Side-chain replacements in a minibinder against a bacterial TfoX N-terminal domain-containing protein

The binder covers a largely hydrophobic, methionine-rich surface of the TfoX N-terminal domain-containing protein, formed by β-strands and bordered by two loops that each carry a phenylalanine. The binder itself is a helical chain of 81 residues. All structures and binding effects described here are predicted by computation, and none is measured in a laboratory.

Target sequence: MAYDEGLADRVRDLLATTPGYAEKKMFGGLCFLIHGNMTAGVVKDELMLRVGEARFEKVLGRKHARPMDFTGRPMKGMVYVGVEGLKTKRQLESWLKPARAFAEELPPKVAKKKKRAAKKKATKRR

Starting binder sequence: QDEFEEMMRRLAEIADEMEDIEEVNNFVERAAFMLAMYALANEGEGEGEEEEEEDEEDSEGIRRIKRFIRRIRRRIRRRFQ

Modelled complex:
Amino acid sequence: MAYDEGLADRVRDLLATTPGYAEKKMFGGLCFLIHGNMTAGVVKDELMLRVGEARFEKVLGRKHARPMDFTGRPMKGMVYVGVEGLKTKRQLESWLKPARAFAEELPPKVAKKKKRAAKKKATKRR
Amino acid sequence: QDEFEEMMRRLAEIADEMEDIEEVNNFVERAAFMLAMYALANEGEGEGEEEEEEDEEDSEGIRRIKRFIRRIRRRIRRRFQ
């Protein structure tokens, strides 16, 4: 496991009662989803957040927020926060709030059970 | 043309310039997770209904990242051995 389980537990405690809550482990990190939409993630001791374009500039302007721009271009609507910004429950709540708000604005992705292994049987058009 | 492929190429370039094995391994772990979040954010959203997520198979984007990370880790092992 390449993520801080204590930080992950703190995030879980704040998000788990949200309708549509789910978790997915991937690439040594833990991804948190709301109604199937990626919302937040923990890798190492950092918190990664999907806040969307509308909230991006405001959230990025907060102390300890950093853009996800490792490739030379910012990934719009995504920020990350290191340990200095995650010391208290209040700080963590303040980071998760815009991410949760954005996720709840998106259409749900996991509410349906359409798959029965037969794509020809389904009437879903593509 | 694929932005996703370009991101992977750039990440490989950055990893190749790192001289400390702990630094490069840490970077690759963070970068792999970042790419996965990007892939999840851009897959299927806004299309409406998709297949149920009951199957445990990785999406196309996640499979591409897995192959890429495996290749990069092999290259790191050779370079530091």
């Amino acid at each position: 496991m390449a993520y801080d389980e204590g930080l992950a537990d703190r995030v879980r405690d704040l998000l788990a009662t949200t309708p549509g809550y789910a978790e997915k482990k991937m690439f040594g990190g833990l991804c948190f989803l709301i109604h199937g939409n990626m919302t937040a993630g923990v890798v190492k001791d950092e918190l990664m957040l999907r806040v969307g374009e509308a909230r991006f500039e405001k959230v990025l302007g907060r102390k300890h927020a950093r853009p996800m721009d490792f490739t030379g271009r910012p990934m719009k609507g995504m920020v990350y926060v290191g340990v200095e910004g995650l010391k208290t429950k209040r700080q963590l709540e303040s980071w998760l709030k815009p991410a949760r708000a954005f996720a709840e604005e998106l259409p749900p992705k996991v509410a349906k059970k359409k798959k029965r292994a037969a794509k020809k049987k389904a009437t879903k058009r593509r | 043309q694929d932005e996703f492929e370009e991101m992977m190429r750039r990440l490989a370039e950055i990893a190749d310039e790192m001289e400390d094995i702990e630094e490069v391994n840490n970077f690759v772990e963070r970068a792999a997770f970042m790419l996965a979040m990007y892939a999840l954010a851009n897959e299927g959203e806004g299309e409406g209904e998709e297949e149920e997520e009951e199957d445990e198979e990785d999406s196309e984007g996640i499979r591409r990242i897995k192959r890429f990370i495996r290749r990069i880790r092999r290259r790191i092992r050779r370079r530091f051995q």

Target residues are marked as such below, and all others belong to the binder. At the start, helix 2 lays F33 and M37 on the strands, while E29 and R30 form salt bridges with target K44 and E46, respectively. Helix 1 meets the loop carrying target F70 and T71, and helix 4 rests on target F27. Each trial makes several replacements in the best design so far, called the reference, and is compared with it.

1. F33Y/E51M/E52N is predicted to be deleterious, and the starting design remains the reference. Y33 gains a hydrogen bond to the backbone of target L30 but loses the packing of F33 against target M26, C31 and G41. The E29 salt bridge also disappears. Positions 51 and 52 make no lasting contact, so the likeliest cause is a hydroxyl that fits poorly in this nonpolar site.

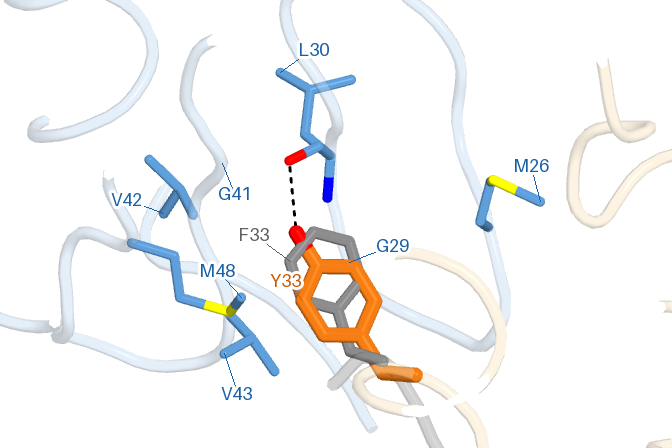
F33Y beside target M26, L30, V43 and M48, with the old side chain in gray, the new one in orange and target residues in blue. These views use one predicted model apiece and draw its polar contacts as dashes; the text counts only contacts that most of the models share.

2. I14R/E52G/D55E is predicted to be beneficial and becomes the reference. In helix 1, I14 only grazes target F70, whereas the longer arginine hydrogen-bonds to the backbone of target D69 and F70. Exposed loop carbonyls are good partners for a guanidinium group. This probably explains the gain, since G52 and E55 have no steady partner on the target.

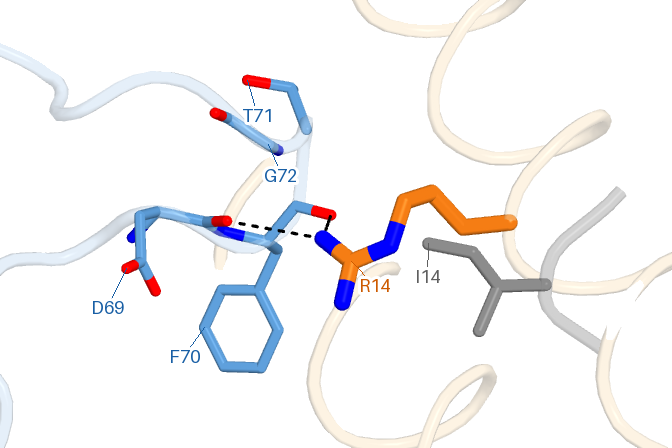
I14R next to target D69, F70, T71 and G72.

3. The prediction for M34R/D58N/K66R is deleterious, so the set is dropped. R34 forms a salt bridge with target E46 and reaches target Y80, but gives up the methionine's contact with target M75. R66 largely withdraws from target F27, the binder shifts, and R14 loses one hydrogen bond. Placing a charge among hydrophobic side chains may cost more than the salt bridge returns.

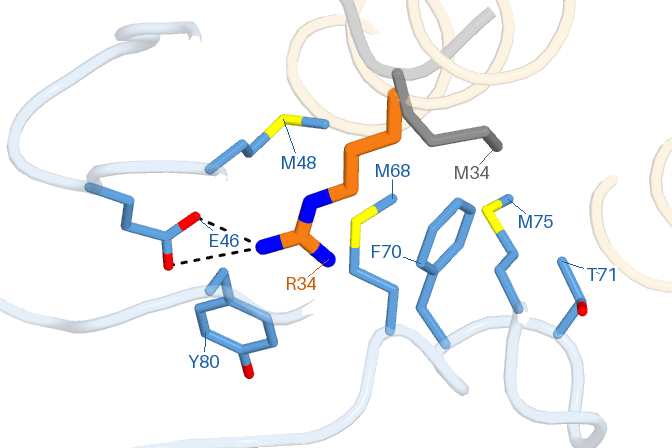
M34R among target E46, M48, M68, F70, M75 and Y80.

4. A36G/E50G/E53D is predicted to be neutral and is not carried forward. Without the alanine methyl group, position 36 only brushes target M26 and F27, which suggests that this small contact is dispensable. G50 makes marginal contact with target K112, and position 53 stays free of the target.

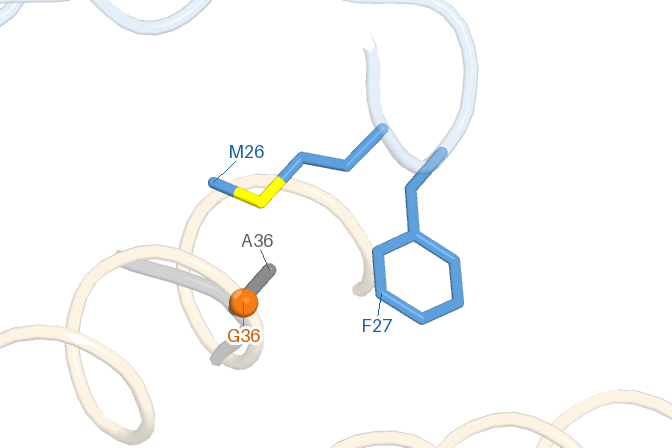
A36G opposite target M26 and F27.

5. For I21E/F27Y/E29T/E53D the predicted effect is neutral, leaving the reference unchanged. Binder Y27 keeps the ring contact with target F70 and adds a hydrogen bond to its backbone. T29 still lies against target K44 but cannot form the salt bridge. The binder shifts, and D53 meets target R116. Gains and losses may cancel, or each may be small.

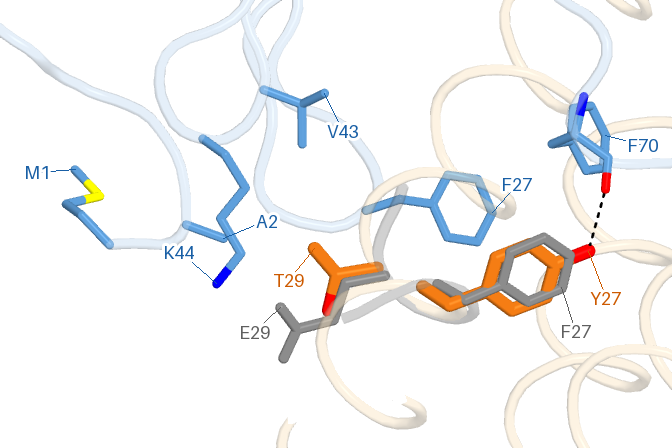
E29T and F27Y in the binder, with target F27, V43, K44 and F70.

6. M7V/M34V/E50Y/E55G is predicted to be strongly deleterious and is discarded. V7 retains target T71 but no longer reaches target M75, while V34 touches the same residues as M34 and Y50 gains target A111. The binder shifts, and R30 loses its hydrogen bond to target Y80. These contacts explain the size of the loss only partly. Short, β-branched valines may fill the interface less well and are less suited to helices.

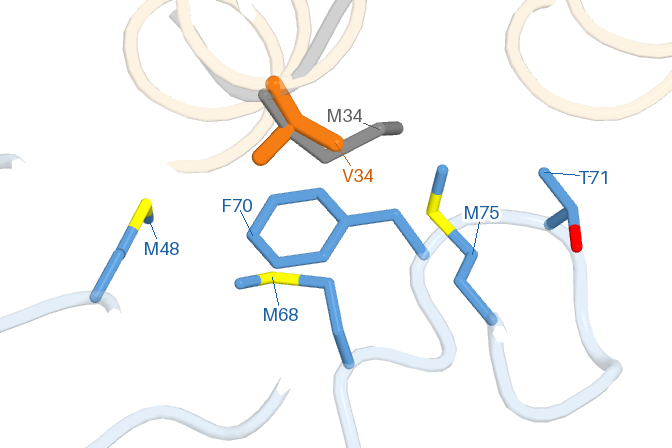
M34V among target M48, M68, F70 and M75.

7. D20N/E53D/D58N has a neutral predicted effect, and the reference stands. All three positions lie in binder loops, with no persistent target contact before or after. Conservative changes there appear to matter little, even though F33 loses a contact with target V42.

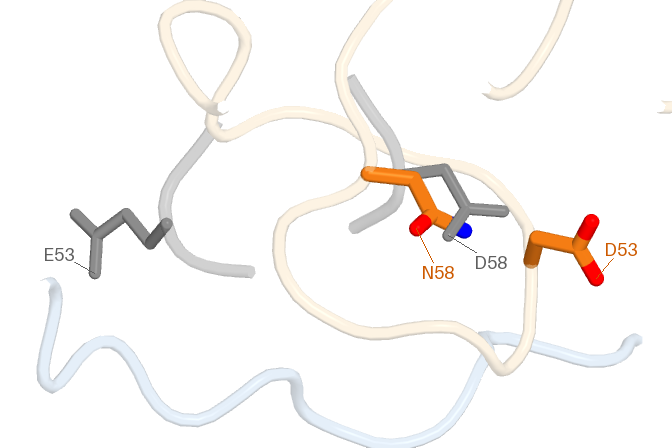
E53D and D58N, with the old binder laid onto the new pose and no target residue near enough to be drawn.

8. R14I/R30P/G44N/E55M is predicted to be highly deleterious and is rejected. I14 cannot make the arginine's hydrogen bonds to the target loop. P30 touches target K44 but forfeits the R30 salt bridge, hydrogen bond and packing with target E46, Y80 and F70, respectively. The neighboring E29 salt bridge goes too. Proline may also distort helix 2, compounding the loss of polar contacts.

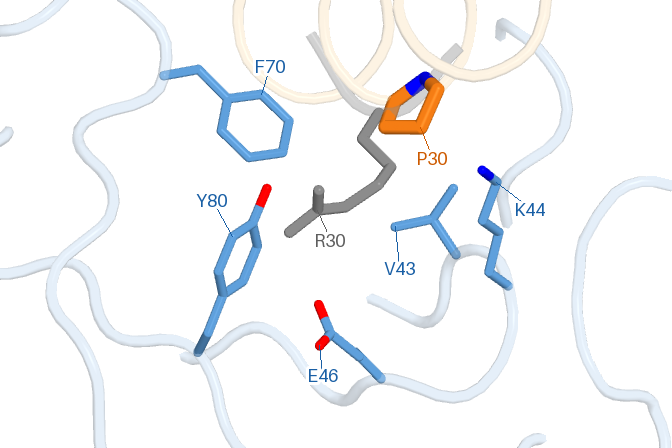
R30P near target K44, E46, F70 and Y80.

9. A strongly deleterious effect is predicted for M34F/L40F/E43K/E51M, which is not kept. F34 loses the contact with target M48. F40 trades target C31 for target K24 and L33, while preserving its backbone hydrogen bond to target K109. Positions 43 and 51 scarcely engage the target. Rigid rings may conform to the strands less well than the aliphatic side chains they replace.

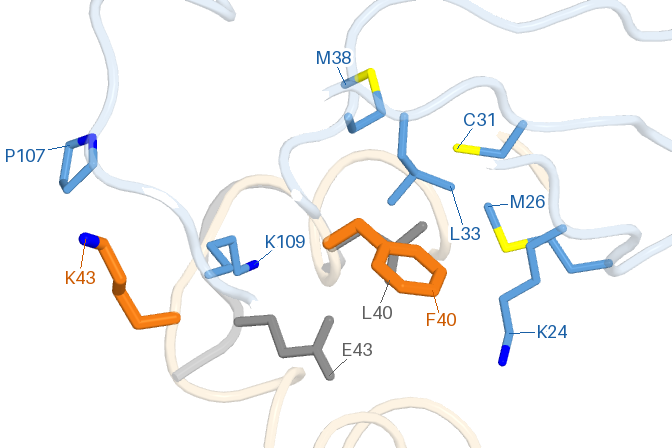
L40F and E43K with target K24, M26, C31, L33 and K109.

10. R10Q/L11K/F33L is predicted to be severely deleterious and is set aside. The variant cannot be placed reliably on the target, so its contacts are unknown. In the reference, R10 and L11 together cover target F70, T71 and R73, and F33 packs broadly across the strands. Shrinking that ring while giving position 11 a charge could undermine both patches.

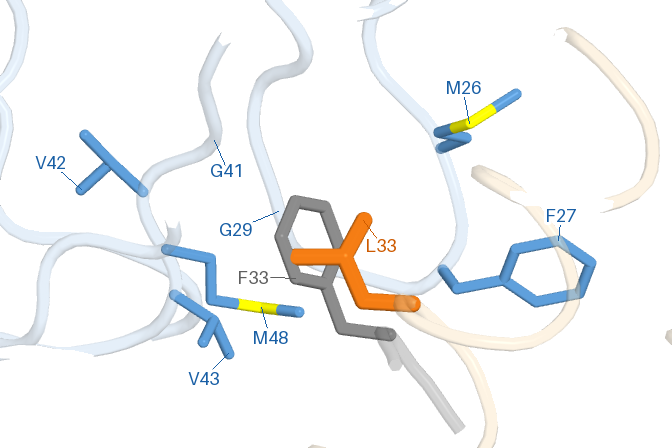
F33L with target M26, G29, G41, V43 and M48.

11. E29R/F33A/A36L/L40F is predicted to be strongly deleterious, so the reference is retained. A33 touches only target G28 and V43, abandoning most of the ring's contacts. R29 loses target K44, whose charge it now shares. L36 keeps target F27 but not target M26, F40 loses the hydrogen bond to target K109, and the binder shifts. The vacated hydrophobic site is a plausible major cause.

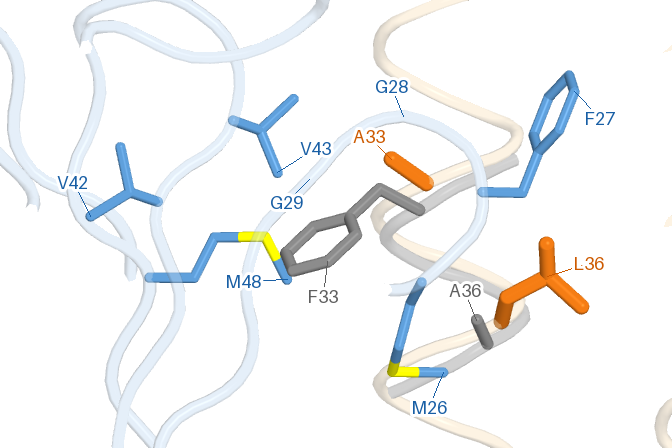
F33A and A36L with target M26, F27, G28, V43 and M48.

12. The predicted effect of F27Y/A36G/E50G/I62F is beneficial, and all four replacements enter the reference. Where I62 contacts only target F27, F62 also spans target K24 and M26. Y27 again hydrogen-bonds to the backbone of target F70, and G36 may leave room for the ring at 62. Because the other three replacements appear in neutral trials 4 and 5, I62F is the likeliest contributor, although it is not tested alone.

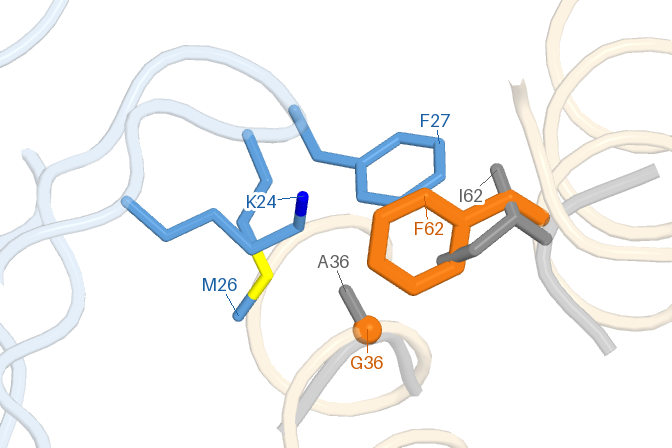
I62F and A36G beside target K24, M26 and F27.

13. Y27M/R30K/F33R/E49Y is predicted to be highly deleterious and is dropped. R33 leaves most of the hydrophobic site and hydrogen-bonds to the backbone of target M1, A2, F27 and G28 as the binder shifts. K30 keeps the salt bridge to target E46 but loses target Y80, and M27 disengages from target F70. The new polar contacts apparently cannot make up for these losses.

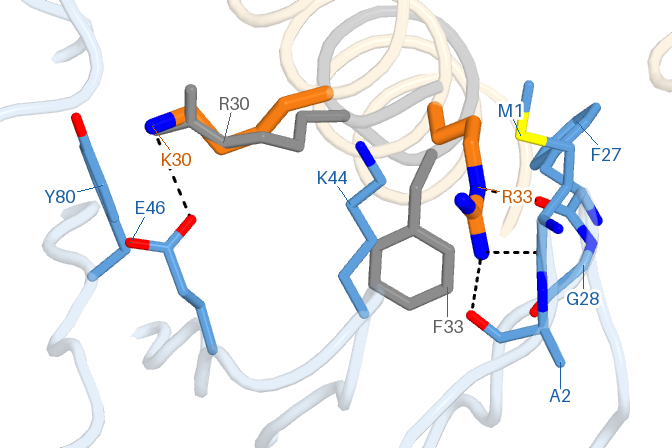
F33R and R30K with target M1, A2, F27, G28, E46 and Y80.

14. For R10F/G36E/E49M the prediction is strongly deleterious, and the set is rejected. F10 exchanges target R73 for target G72. E36 packs against target M26 and F27 and hydrogen-bonds to the latter's backbone. However, the binder moves, L11 leaves the target loop, and R14 loses its hydrogen bond there. The ring at 10 or the added bulk at 36 may force this displacement.

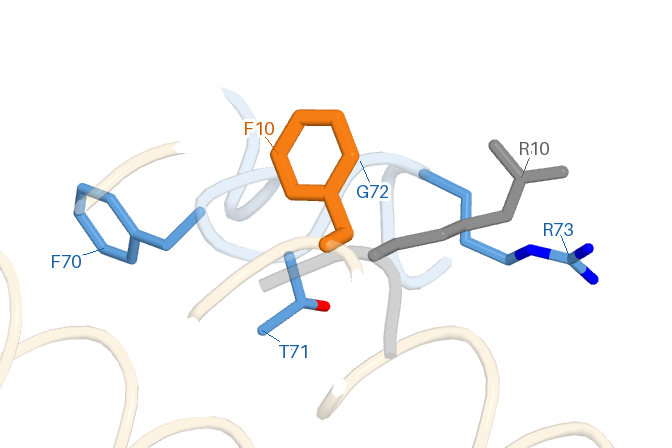
R10F alongside target F70, T71, G72 and R73.

15. E29S/A31T/M37F/I65A is predicted to be severely deleterious and is not adopted. F37 gains target C31, A40 and M68 but loses target M48, and the binder shifts, separating L11 from target F70. S29 lacks the salt bridge, and A65 offers target F27 less surface. The ring at 37 has more neighbors than methionine but may seat helix 2 less well.

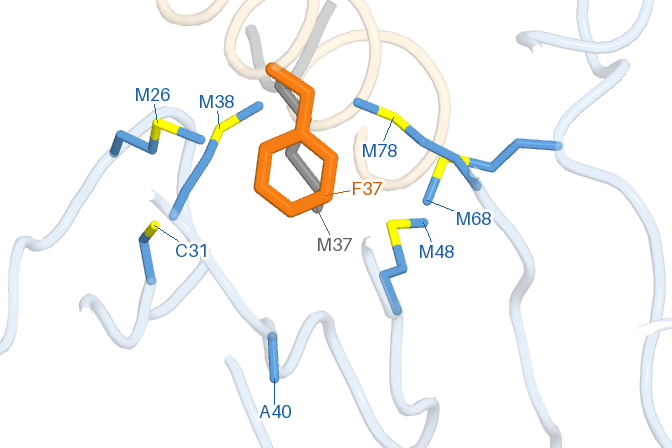
M37F among target M26, C31, M38, A40, M48, M68 and M78.

16. A deleterious effect is predicted for Y27F/M34Q/G52E, so the reference holds. Binder F27 keeps its packing on target F70 but lacks the hydroxyl for a hydrogen bond. Q34 swaps target M75 for target M48, while R30 loses target Y80 and M37 loses target M78. Glutamine resembles methionine in length, but its amide probably suits these nonpolar neighbors less well.

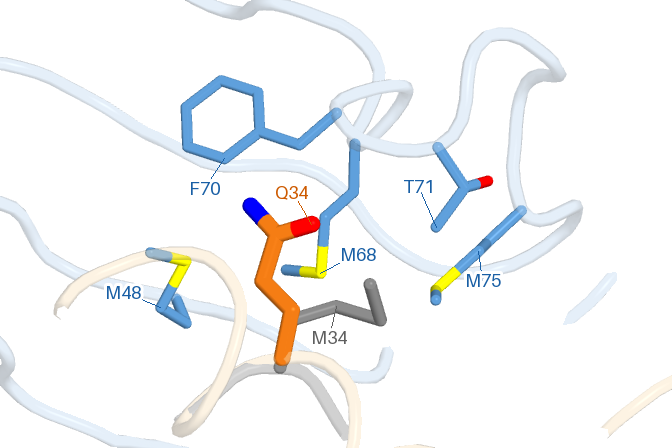
M34Q among target M48, M68, F70 and M75.

17. R14F/Y27W/E29N is predicted to be deleterious and is discarded. F14 and W27 preserve packing against the target loop, yet both hydrogen bonds to the backbone of target F70 vanish. N29 also loses the salt bridge to target K44. The result suggests that packing alone does not substitute for polar contacts at the rim.

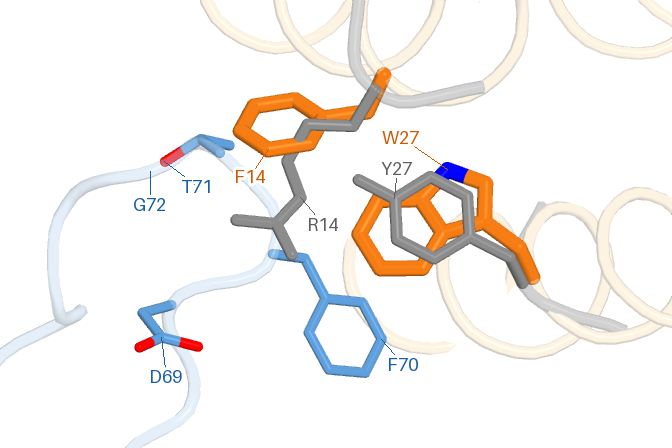
R14F and Y27W around target D69, F70, T71 and G72.

18. A32Y/M34W/L40Y/F62N is predicted to be strongly deleterious and is not kept. Y32 packs against target F27, W34 adds target T71, and Y40 hydrogen-bonds to the backbone of target G36. Meanwhile, N62 gives up target K24 and M26, and the binder shifts, parting R30 from target Y80 and M37 from target M78. Crowding along helix 2 and loss of the ring at 62 may both contribute.

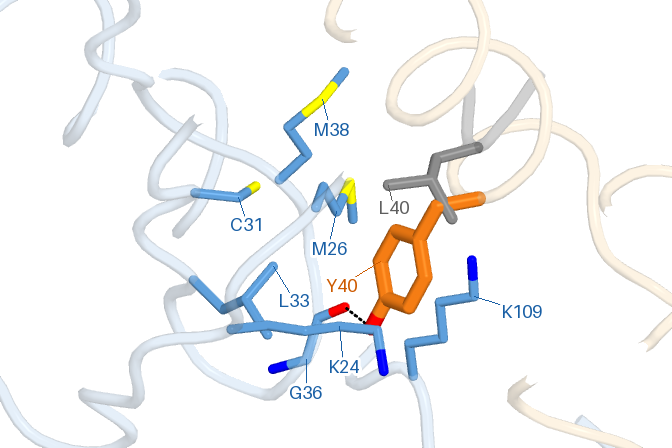
L40Y with target K24, M26, L33, G36 and K109.

The best design overall is the reference from trial 12, which carries I14R/F27Y/A36G/E50G/E52G/D55E/I62F. It is predicted to be far better than the starting design, and its interface is modelled with confidence.

Final binder sequence: QDEFEEMMRRLAERADEMEDIEEVNNYVERAAFMLGMYALANEGEGEGEGEGEEEEEDSEGFRRIKRFIRRIRRRIRRRFQ

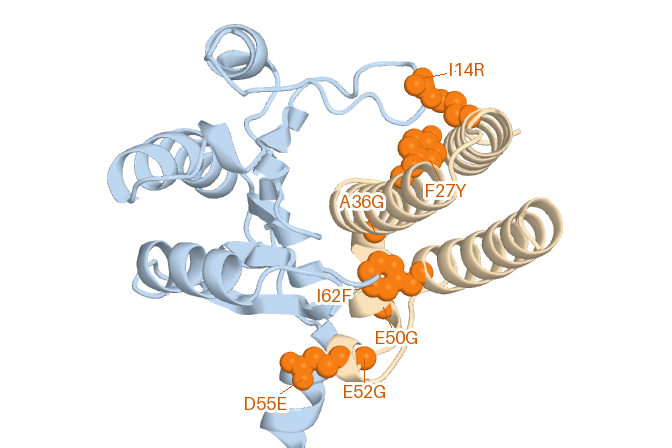
The final complex, with the target in pale blue, the binder in pale orange and the side chains that differ from the start as orange spheres.

The predictions favor a binder whose helix 2 fits the target strands closely, with phenylalanine at 33, flexible methionines at 34 and 37, and leucine at 40. Every trial that alters one of these is predicted to be deleterious, although grouped replacements make each individual preference an inference. Around this core, the predictions favor hydrogen-bond donors, R14 and Y27, directed at the backbone of target F70, with nonpolar L11 alongside. They also favor R30, which engages both target E46 and Y80, and an aromatic ring at 62 over target K24, M26 and F27, together with a small residue at 36. E29 complements target K44 but appears less essential, and binder loop positions away from the target seem tolerant.

The predictions disfavor charged, polar or shortened side chains in the core, aromatic rings at 34, 37 or 40, bulk at 36, and proline within helix 2. New contacts appear most useful when they extend the rim and leave the seating of that helix undisturbed.